Engineer: The target is the bacterial immunity protein Imm1: MDRYQEIWVEGPNDQSLCALINGEVGWLMYLRHKGDTGFSSRNPDYVGAADAEIDYMLNNGQQDWYPASWALPLTLVNQALDYFRSTGTVPPFITWHDDSGD

The starting binder is a nanobody: QVQLQESGGGLVQAGGSLRLSCAASGNAPPIKTMGWYRQAPGKEREFVAAISISGNTRYADSVKGRFTISRDNAKNTVYLQMNSLKPEDTAVYYCASFITRYWGQGTQVTVSS

This is the structural model for those sequences.
């Protein structure tokens, strides 16, 4: 029922952290400001199939999917959300990819 | 700021073709899943097609074999090639990406018999 979640946390200086959750995993996106191409999470401990993907459902009805190697355990996703809620700064324990150059 | 703009809609006879474009403005192109959705009058918005960052595609059953989604990273543009159009394809077509977070104005496609 709550398999899919989309969570946004807004920071005090227009930054935001988004989590897309599918069950026991999630994908994180850090935005420095509205319209930023941003930074997205990677899982350096991923050991599954290289071409596996995980789908997500956004609140507005969009369906997204991204490599499974980009998804993190839900516990780490929650830790990142909590960190950003308390500090307003990018969680340092997440491996981030700078999406602006892609 | 990244913004998406749909274009390429129009009036076409059944059996005809149209090519829709979704152009990203601003900085580097969105590297997220890009999708096309459509909404006919009195109906809910429905998924049409999407392309992932790796180039994998998904299609609604109603358009498989007739529509093709593609992207041109050099032009920051995603295309929807619509062939063998039917009156049932009449709708406003929207493109979307994670970053936009809400729907734009879309582009009208009208297929006459």
């Amino acid at each position: 029922m709550d398999r899919y979640q989309e969570i946004w946390v807004e920071g005090p200086n227009d930054q935001s952290l988004c989590a897309l959750i599918n069950g026991e995993v999630g994908w994180l996106m850090y935005l420095r400001h509205k319209g930023d191409t941003g930074f997205s999470s990677r899982n350096p401990d991923y050991v599954g199939a290289a071409d596996a993907e995980i789908d997500y459902m956004l609140n507005n009805g969009q369906q997204d999917w991204y490599p499974a190697s980009w998804a993190l355990p839900l516990t780490l996703v929650n830790q990142a959300l909590d960190y950003f809620r308390s500090t307003g700064t990018v969680p340092p324990f997440i491996t981030w990819h700078d999406d602006s150059g892609d | 700021q990244v913004q998406l703009q749909e274009s390429g809609g129009g009036l076409v006879q059944a059996g005809g073709s149209l090519r829709l474009s979704c152009a990203a403005s601003g900085n580097a192109p969105p590297i997220k899943t890009m999708g096309w959705y459509r909404q006919a009058p009195g109906k809910e918005r429905e998924f049409v097609a999407a392309i992932s960052i790796s180039g994998n595609t998904r299609y609604a059953d109603s358009v498989k074999g007739r529509f093709t989604i593609s992207r041109d990273n050099a032009k920051n543009t995603v295309y929807l090639q619509m062939n063998s159009l039917k009156p049932e394809d009449t709708a406003v077509y929207y493109c979307a990406s994670f970053i936009t977070r809400y729907w734009g104005q879309g582009t009208q496609v009208t297929v006459s018999s």

How does it sit?

Analyst: All structures and outcomes here are model predictions, untested by experiment. Numbering runs sequentially along each chain, without an antibody scheme.

The binder's CDR3 places F98 against a largely hydrophobic target patch of W8, C18, L20, W27 and M29. Binder T33 and Y37 hydrogen-bond to the backbone of the target strand containing Q63 and W65. CDR2 lies over target W65 and W70, with binder S54 and N56 hydrogen-bonding to target E53. In CDR1, binder K32 forms a salt bridge with target D99.

Engineer: Is the N56→R + F98→R variant a stronger binder?

Analyst: No, it is predicted to be much weaker, with no reliable binding position. Originally, binder N56 hydrogen-bonds to target E53 and F98 covers the hydrophobic patch. Putting a charge on that patch is plausibly costly, although the two substitutions aren't separated.

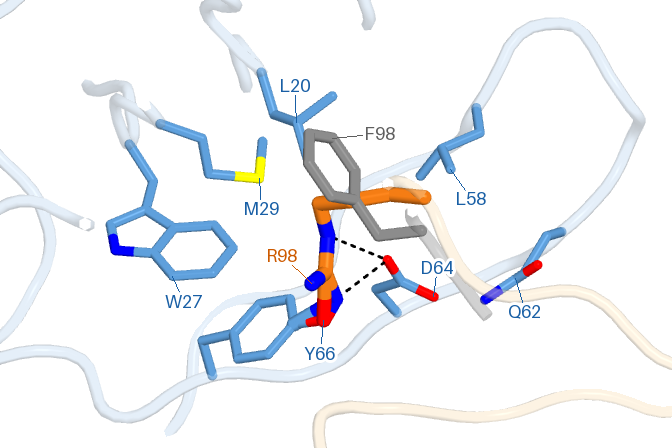
F98→R with target L20, W27, M29 and Y66; close-ups show old side chains gray, new ones orange and target residues blue. Here and below, any dashes link polar atoms that lie close in one sampled model; the description keeps to bonds found in a majority of the models.

Engineer: How does I31→L alter the way the binder recognises the target?

Analyst: Predicted recognition worsens. The CDR1 isoleucine rests against target D99 and D102, whereas leucine finds no lasting partner. Binder V2 also loses its backbone hydrogen bond to target G35, though binder R58 gains a salt bridge with target E53. Since these side chains are isomers, branching probably matters here.

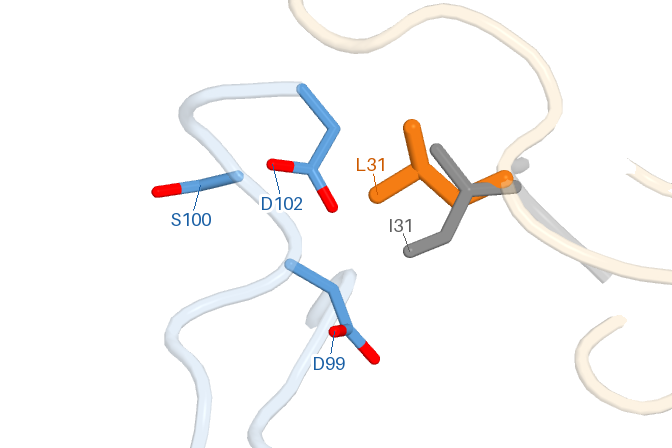
I31→L with target D99, S100 and D102.

Engineer: Does K32→L + A50→L compromise binding relative to the current lead?

Analyst: Yes, severely, in the prediction, and no convincing complex emerges. Leucine cannot reproduce binder K32's salt bridge with target D99 or its hydrogen bond to the target T37 backbone. In CDR2, it may also crowd target W65, which the small A50 already touches.

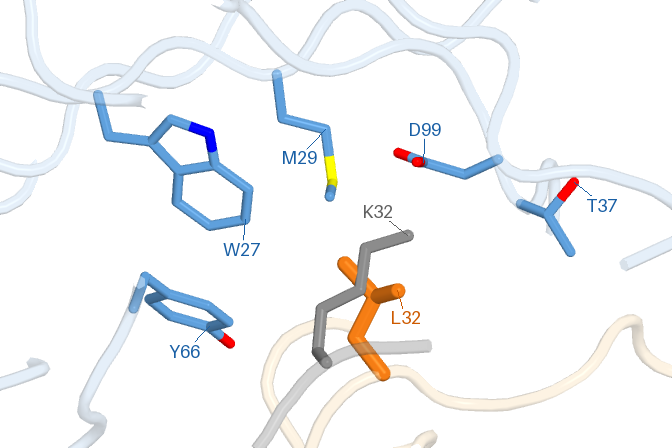
K32→L with target W27, M29, T37, Y66 and D99.

Engineer: True or false: S54→D + A96→G makes it a weaker binder.

Analyst: True, it is predicted to be far weaker, and its placement becomes uncertain. Aspartate puts a negative charge where serine hydrogen-bonds to acidic target E53, inviting repulsion. Glycine removes the CDR3 methyl group beside target Q62 and may loosen the backbone. Either could contribute.

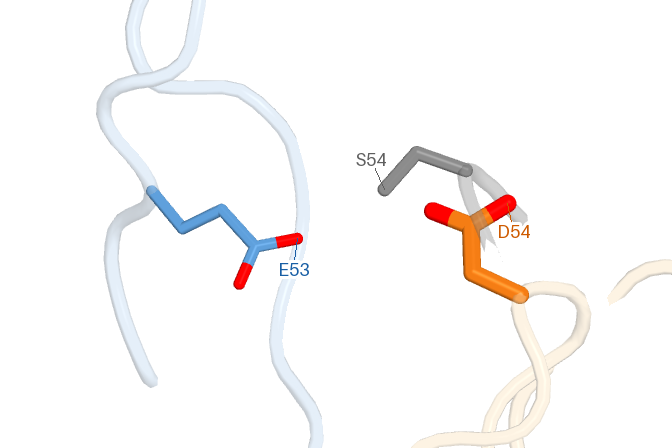
S54→D with target E53.

Engineer: What happens to affinity when S52→T + S54→F is introduced?

Analyst: Predicted affinity rises, and this design becomes the current lead. In CDR2, T52 keeps serine's contact with target W65 and adds a hydrogen bond to target E53. F54 gives up its predecessor's hydrogen bond but spreads its ring across target D51, E53 and P67. The pair may therefore add covered surface while keeping a partner for the glutamate.

The binder also shifts: its F47 reaches target W65, its T33 and I53 reach target Y66, and its K32 leaves target W27 and M29.

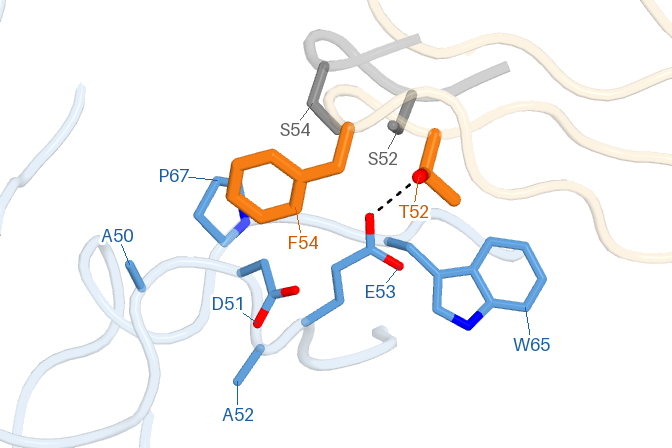
S52→T + S54→F with target D51, E53, W65 and P67.

Engineer: Is the effect of F54→K + I99→W on affinity enhancing, neutral or detrimental?

Analyst: Strongly detrimental, as modelled. Lysine loses the ring's hold on target D51, E53 and P67, forming no stable replacement despite the acidic neighbours. In CDR3, W99 reaches target M29 and L31, where isoleucine has no regular partner. But the binder moves, and its F98 loses target L58 and a backbone hydrogen bond to target D64.

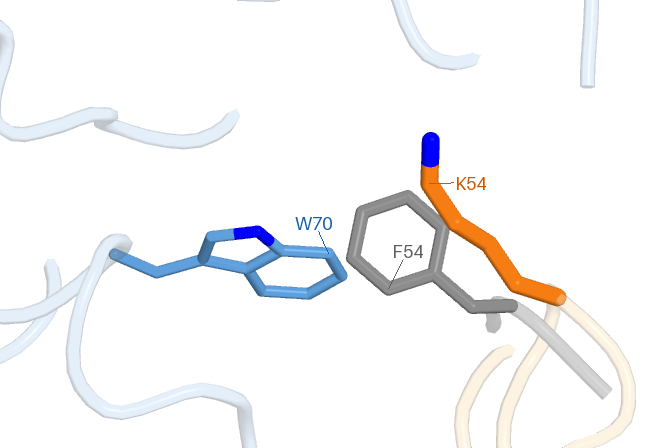
F54→K with target W70, the old binder overlaid on the new pose.

Engineer: Does T52→R + R58→V give a stronger binder?

Analyst: No, a far weaker one is predicted, without a dependable docking arrangement. In the current lead, both residues touch target W65 and engage target E53, T52 by hydrogen bond and R58 by salt bridge. Valine cannot make that bridge, and arginine may be too long for threonine's place.

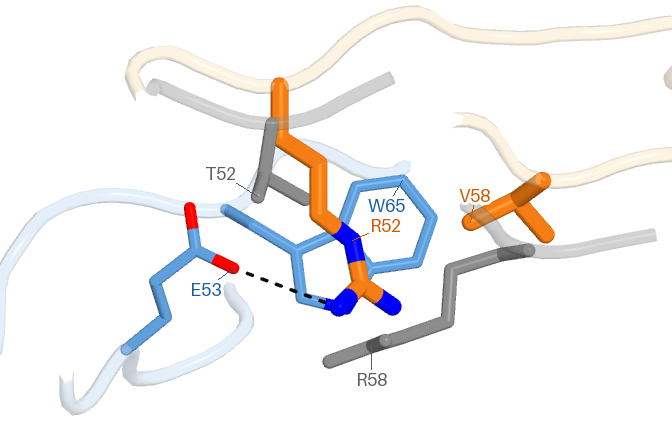
T52→R + R58→V with target E53 and W65.

Engineer: How does P29→I + R101→F affect recognition?

Analyst: Modelled recognition worsens sharply. CDR1 position 29 only grazes the target with either residue. In CDR3, F101 keeps arginine's contact with target W8 and adds target L58. However, the binder shifts and its F98 loses target C18, L20 and L58, while its I99 picks up target L20 and M29. The new contacts apparently don't compensate for displacing F98.

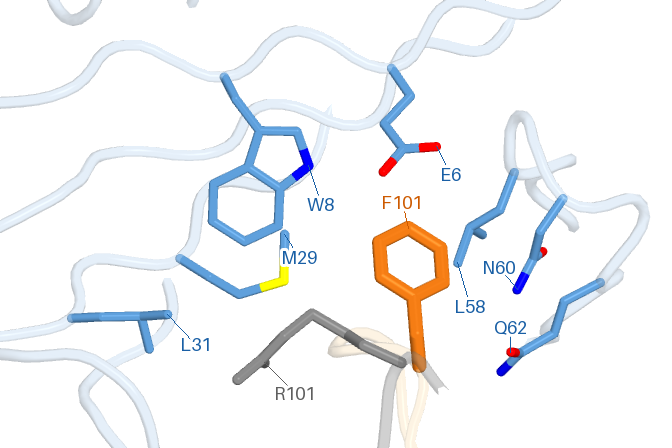
R101→F with target W8, M29, L58 and Q62.

Engineer: Does I53→M + Y102→N compromise binding?

Analyst: No, it roughly matches the current lead in predicted binding, and isn't kept. Methionine preserves the CDR2 contacts with target P67 and W70, though not Y66. Binder position 102 merely skims target Q62 before and after, so its ring seems to contribute little.

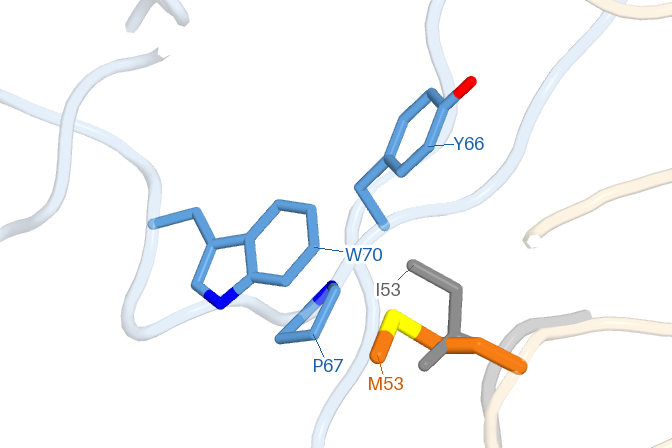
I53→M with target Y66, P67 and W70.

Engineer: True or false: F54→Y weakens the binder.

Analyst: True, predicted binding is weaker. Tyrosine lies against the same target D51, E53 and P67, so the contacts don't explain the decline. Its added hydroxyl might shed water without gaining a hydrogen bond, but that is conjecture.

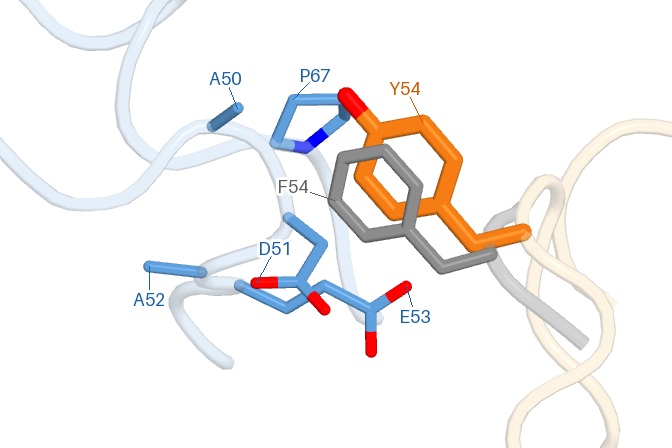
F54→Y with target D51, E53 and P67.

Engineer: What happens to affinity with F54→S + N56→R?

Analyst: Computed affinity falls steeply. R56 turns asparagine's hydrogen bond with target E53 into a salt bridge, but S54 keeps none of the ring's contacts. The binder repositions, and its F98 loses the backbone bond to target D64. The extra charge pairing is apparently insufficient to offset these losses.

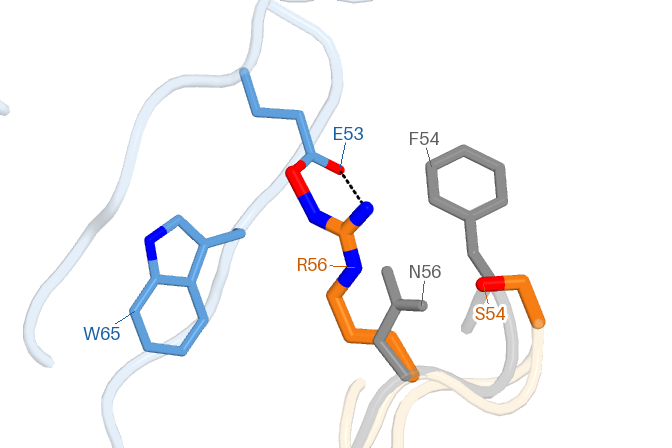
F54→S + N56→R with target E53 and W65, the old binder overlaid on the new pose.

Engineer: How would you classify F54→L + R58→N?

Analyst: Highly detrimental to predicted affinity, with no well-defined bound arrangement. Leucine is hydrophobic but lacks the flat face that F54 presents to target D51, E53 and P67. Asparagine lacks the charge for R58's salt bridge with target E53. Their separate costs are unknown.

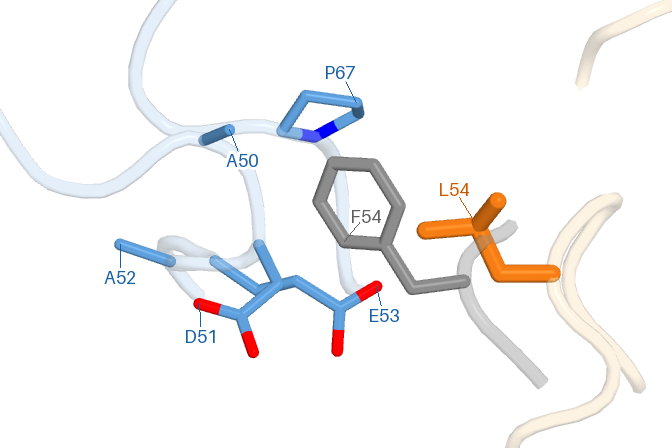
F54→L with target D51, E53 and P67.

Engineer: Is the S97→A + I99→V variant stronger?

Analyst: No, it is expected to bind more weakly. Binder position 97 stays marginal near target Q62, and V99 gains target M29. Between them, however, binder F98 loses target C18, L20 and L58. These modest substitutions may act by changing how CDR3 presents that ring.

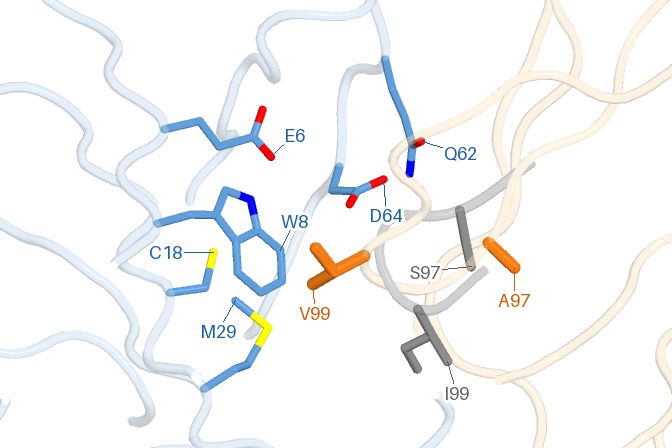
S97→A + I99→V with target W8, C18, M29 and Q62.

Engineer: How does P30→N + I99→M alter recognition?

Analyst: Predicted recognition is essentially unchanged, so the current lead stays. Proline's contact with target D102 fades to a light touch with asparagine, while M99 only brushes target D36 and T37. Neither new residue establishes a substantial interaction.

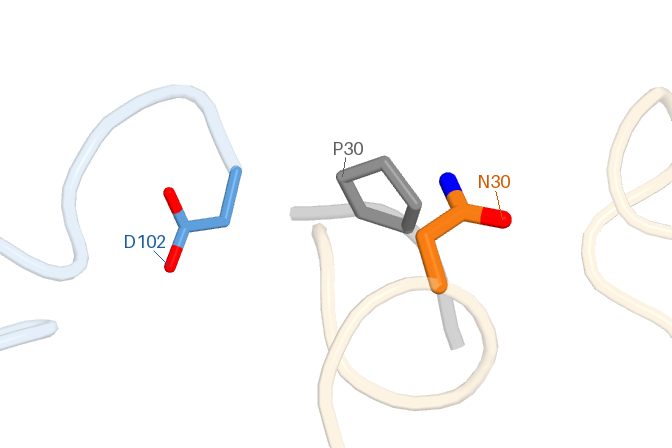
P30→N with target D102.

Engineer: Does A28→I + K32→H compromise binding?

Analyst: No, it is a predicted improvement and becomes the current lead. Binder position 28 has no persistent contact either way. K32, by now only grazing target D102, gives way to a histidine lightly touching target W27 and Y66.

The clearer gain is next door, where binder I31 settles against target W27, W70 and D99. This suggests a better-seated CDR1, although binder T33 and I53 lose target Y66, and binder F98 loses its backbone bond to target D64. Neither substitution can take sole credit.

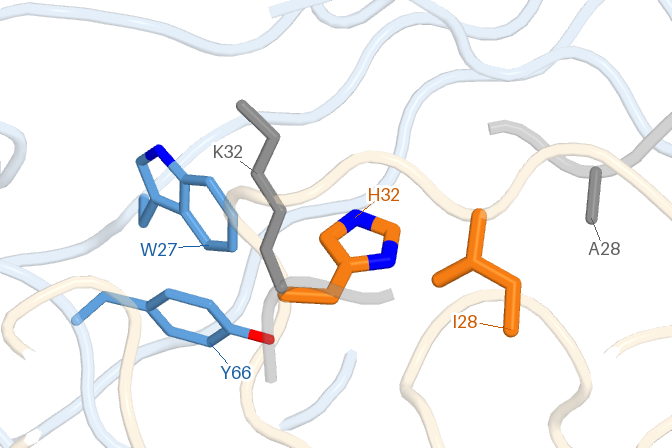
A28→I + K32→H with target W27 and Y66, the old binder overlaid on the new pose.

Engineer: True or false: I53→H + A96→P makes binding weaker.

Analyst: False; predicted binding barely shifts, and the pair isn't carried forward. Histidine retains isoleucine's contacts with target P67 and W70, and proline retains alanine's with target Q62. Both sites appear to accept different shapes that cover the same surface.

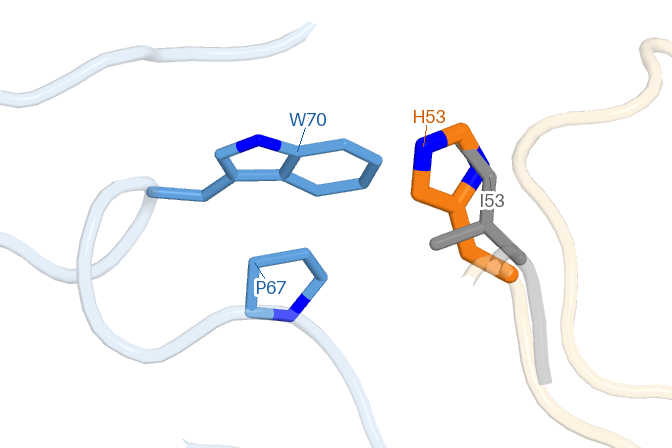
I53→H with target P67 and W70.

Engineer: What happens to affinity with I99→Y?

Analyst: It rises in the model, making this design the current lead. Isoleucine only skims the target's G35, D36 and T37 loop. Tyrosine lies against T37 and hydrogen-bonds to the G35 backbone. Its reach and polar group plausibly suit this loop, outweighing the backbone bond lost between binder R101 and target N60.

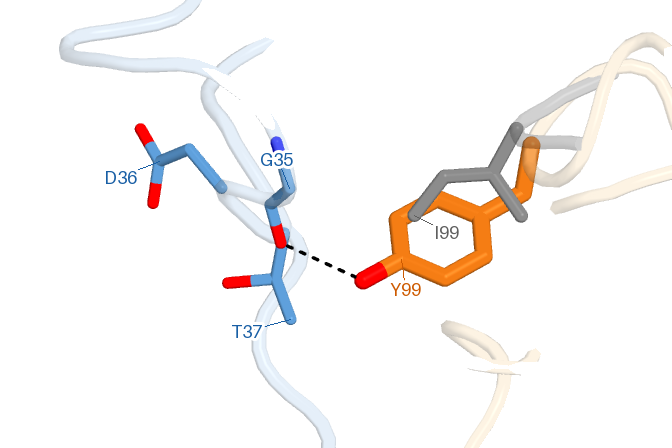
I99→Y with target G35, D36 and T37.

Engineer: Is F98→L + Y99→N enhancing, neutral or detrimental?

Analyst: Detrimental, by a large predicted margin. L98 retains target M29 and L58 and gains W27, but loses W8, C18 and L20. N99 gives up tyrosine's contacts with target G35 and T37, only brushing M29 and L31. The smaller side chains seem unable to span these surfaces.

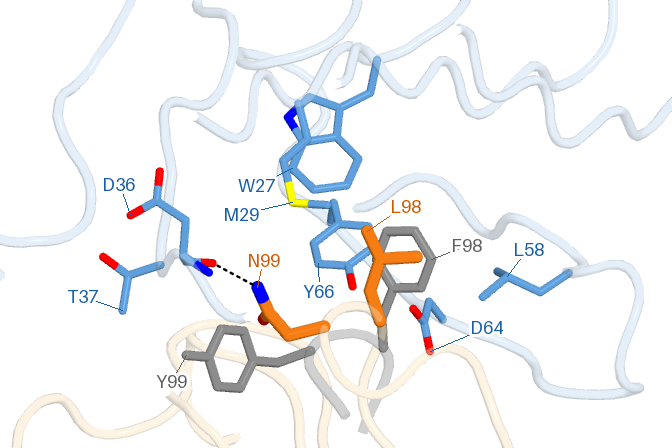
F98→L + Y99→N with target W27, M29, T37 and L58.

Engineer: Which design is best overall?

Analyst: The one carrying A28→I + K32→H + S52→T + S54→F + I99→Y. It is predicted to bind far better than the start, with a confidently modelled interface that includes a hydrogen bond from binder H32 to target Y66.

Its sequence is: QVQLQESGGGLVQAGGSLRLSCAASGNIPPIHTMGWYRQAPGKEREFVAAITIFGNTRYADSVKGRFTISRDNAKNTVYLQMNSLKPEDTAVYYCASFYTRYWGQGTQVTVSS

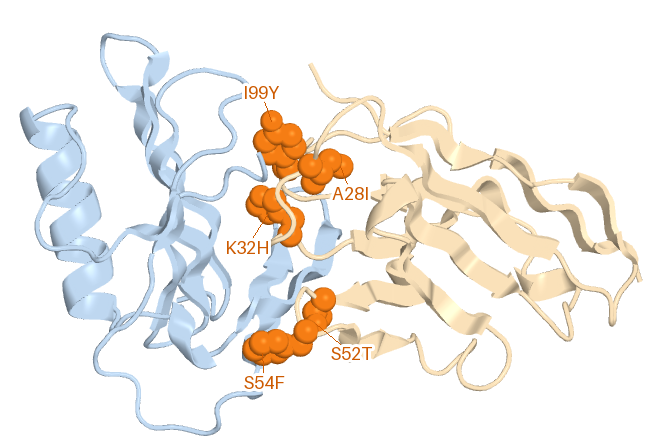
The final complex, with the target pale blue, the binder pale orange and side chains that differ from the start as orange spheres.

Engineer: What does this target want from a binder?

Analyst: The predictions favor phenylalanine at binder 98, covering target W8, C18, L20, M29 and L58, with tyrosine at 99 reaching target G35 and T37. In CDR2, they favor phenylalanine at 54 against target D51 and P67, while binder T52, N56 and R58 supply hydrogen bonds and a positive charge to target E53.

In CDR1, they favor isoleucine at 31 against target W27 and W70, alongside binder I28 and H32. Binder T33 and Y37 hold the target strand's backbone in both the starting and final designs, though neither is varied. Binder position 53 appears tolerant, provided it covers target P67 and W70.

The predictions argue against leucine at binder 31 and tyrosine at 54. Less directly, since the evidence comes from paired substitutions, they argue against charged or smaller replacements for either phenylalanine, removing R58, and gaining nearby contacts at the cost of pulling F98 off its patch.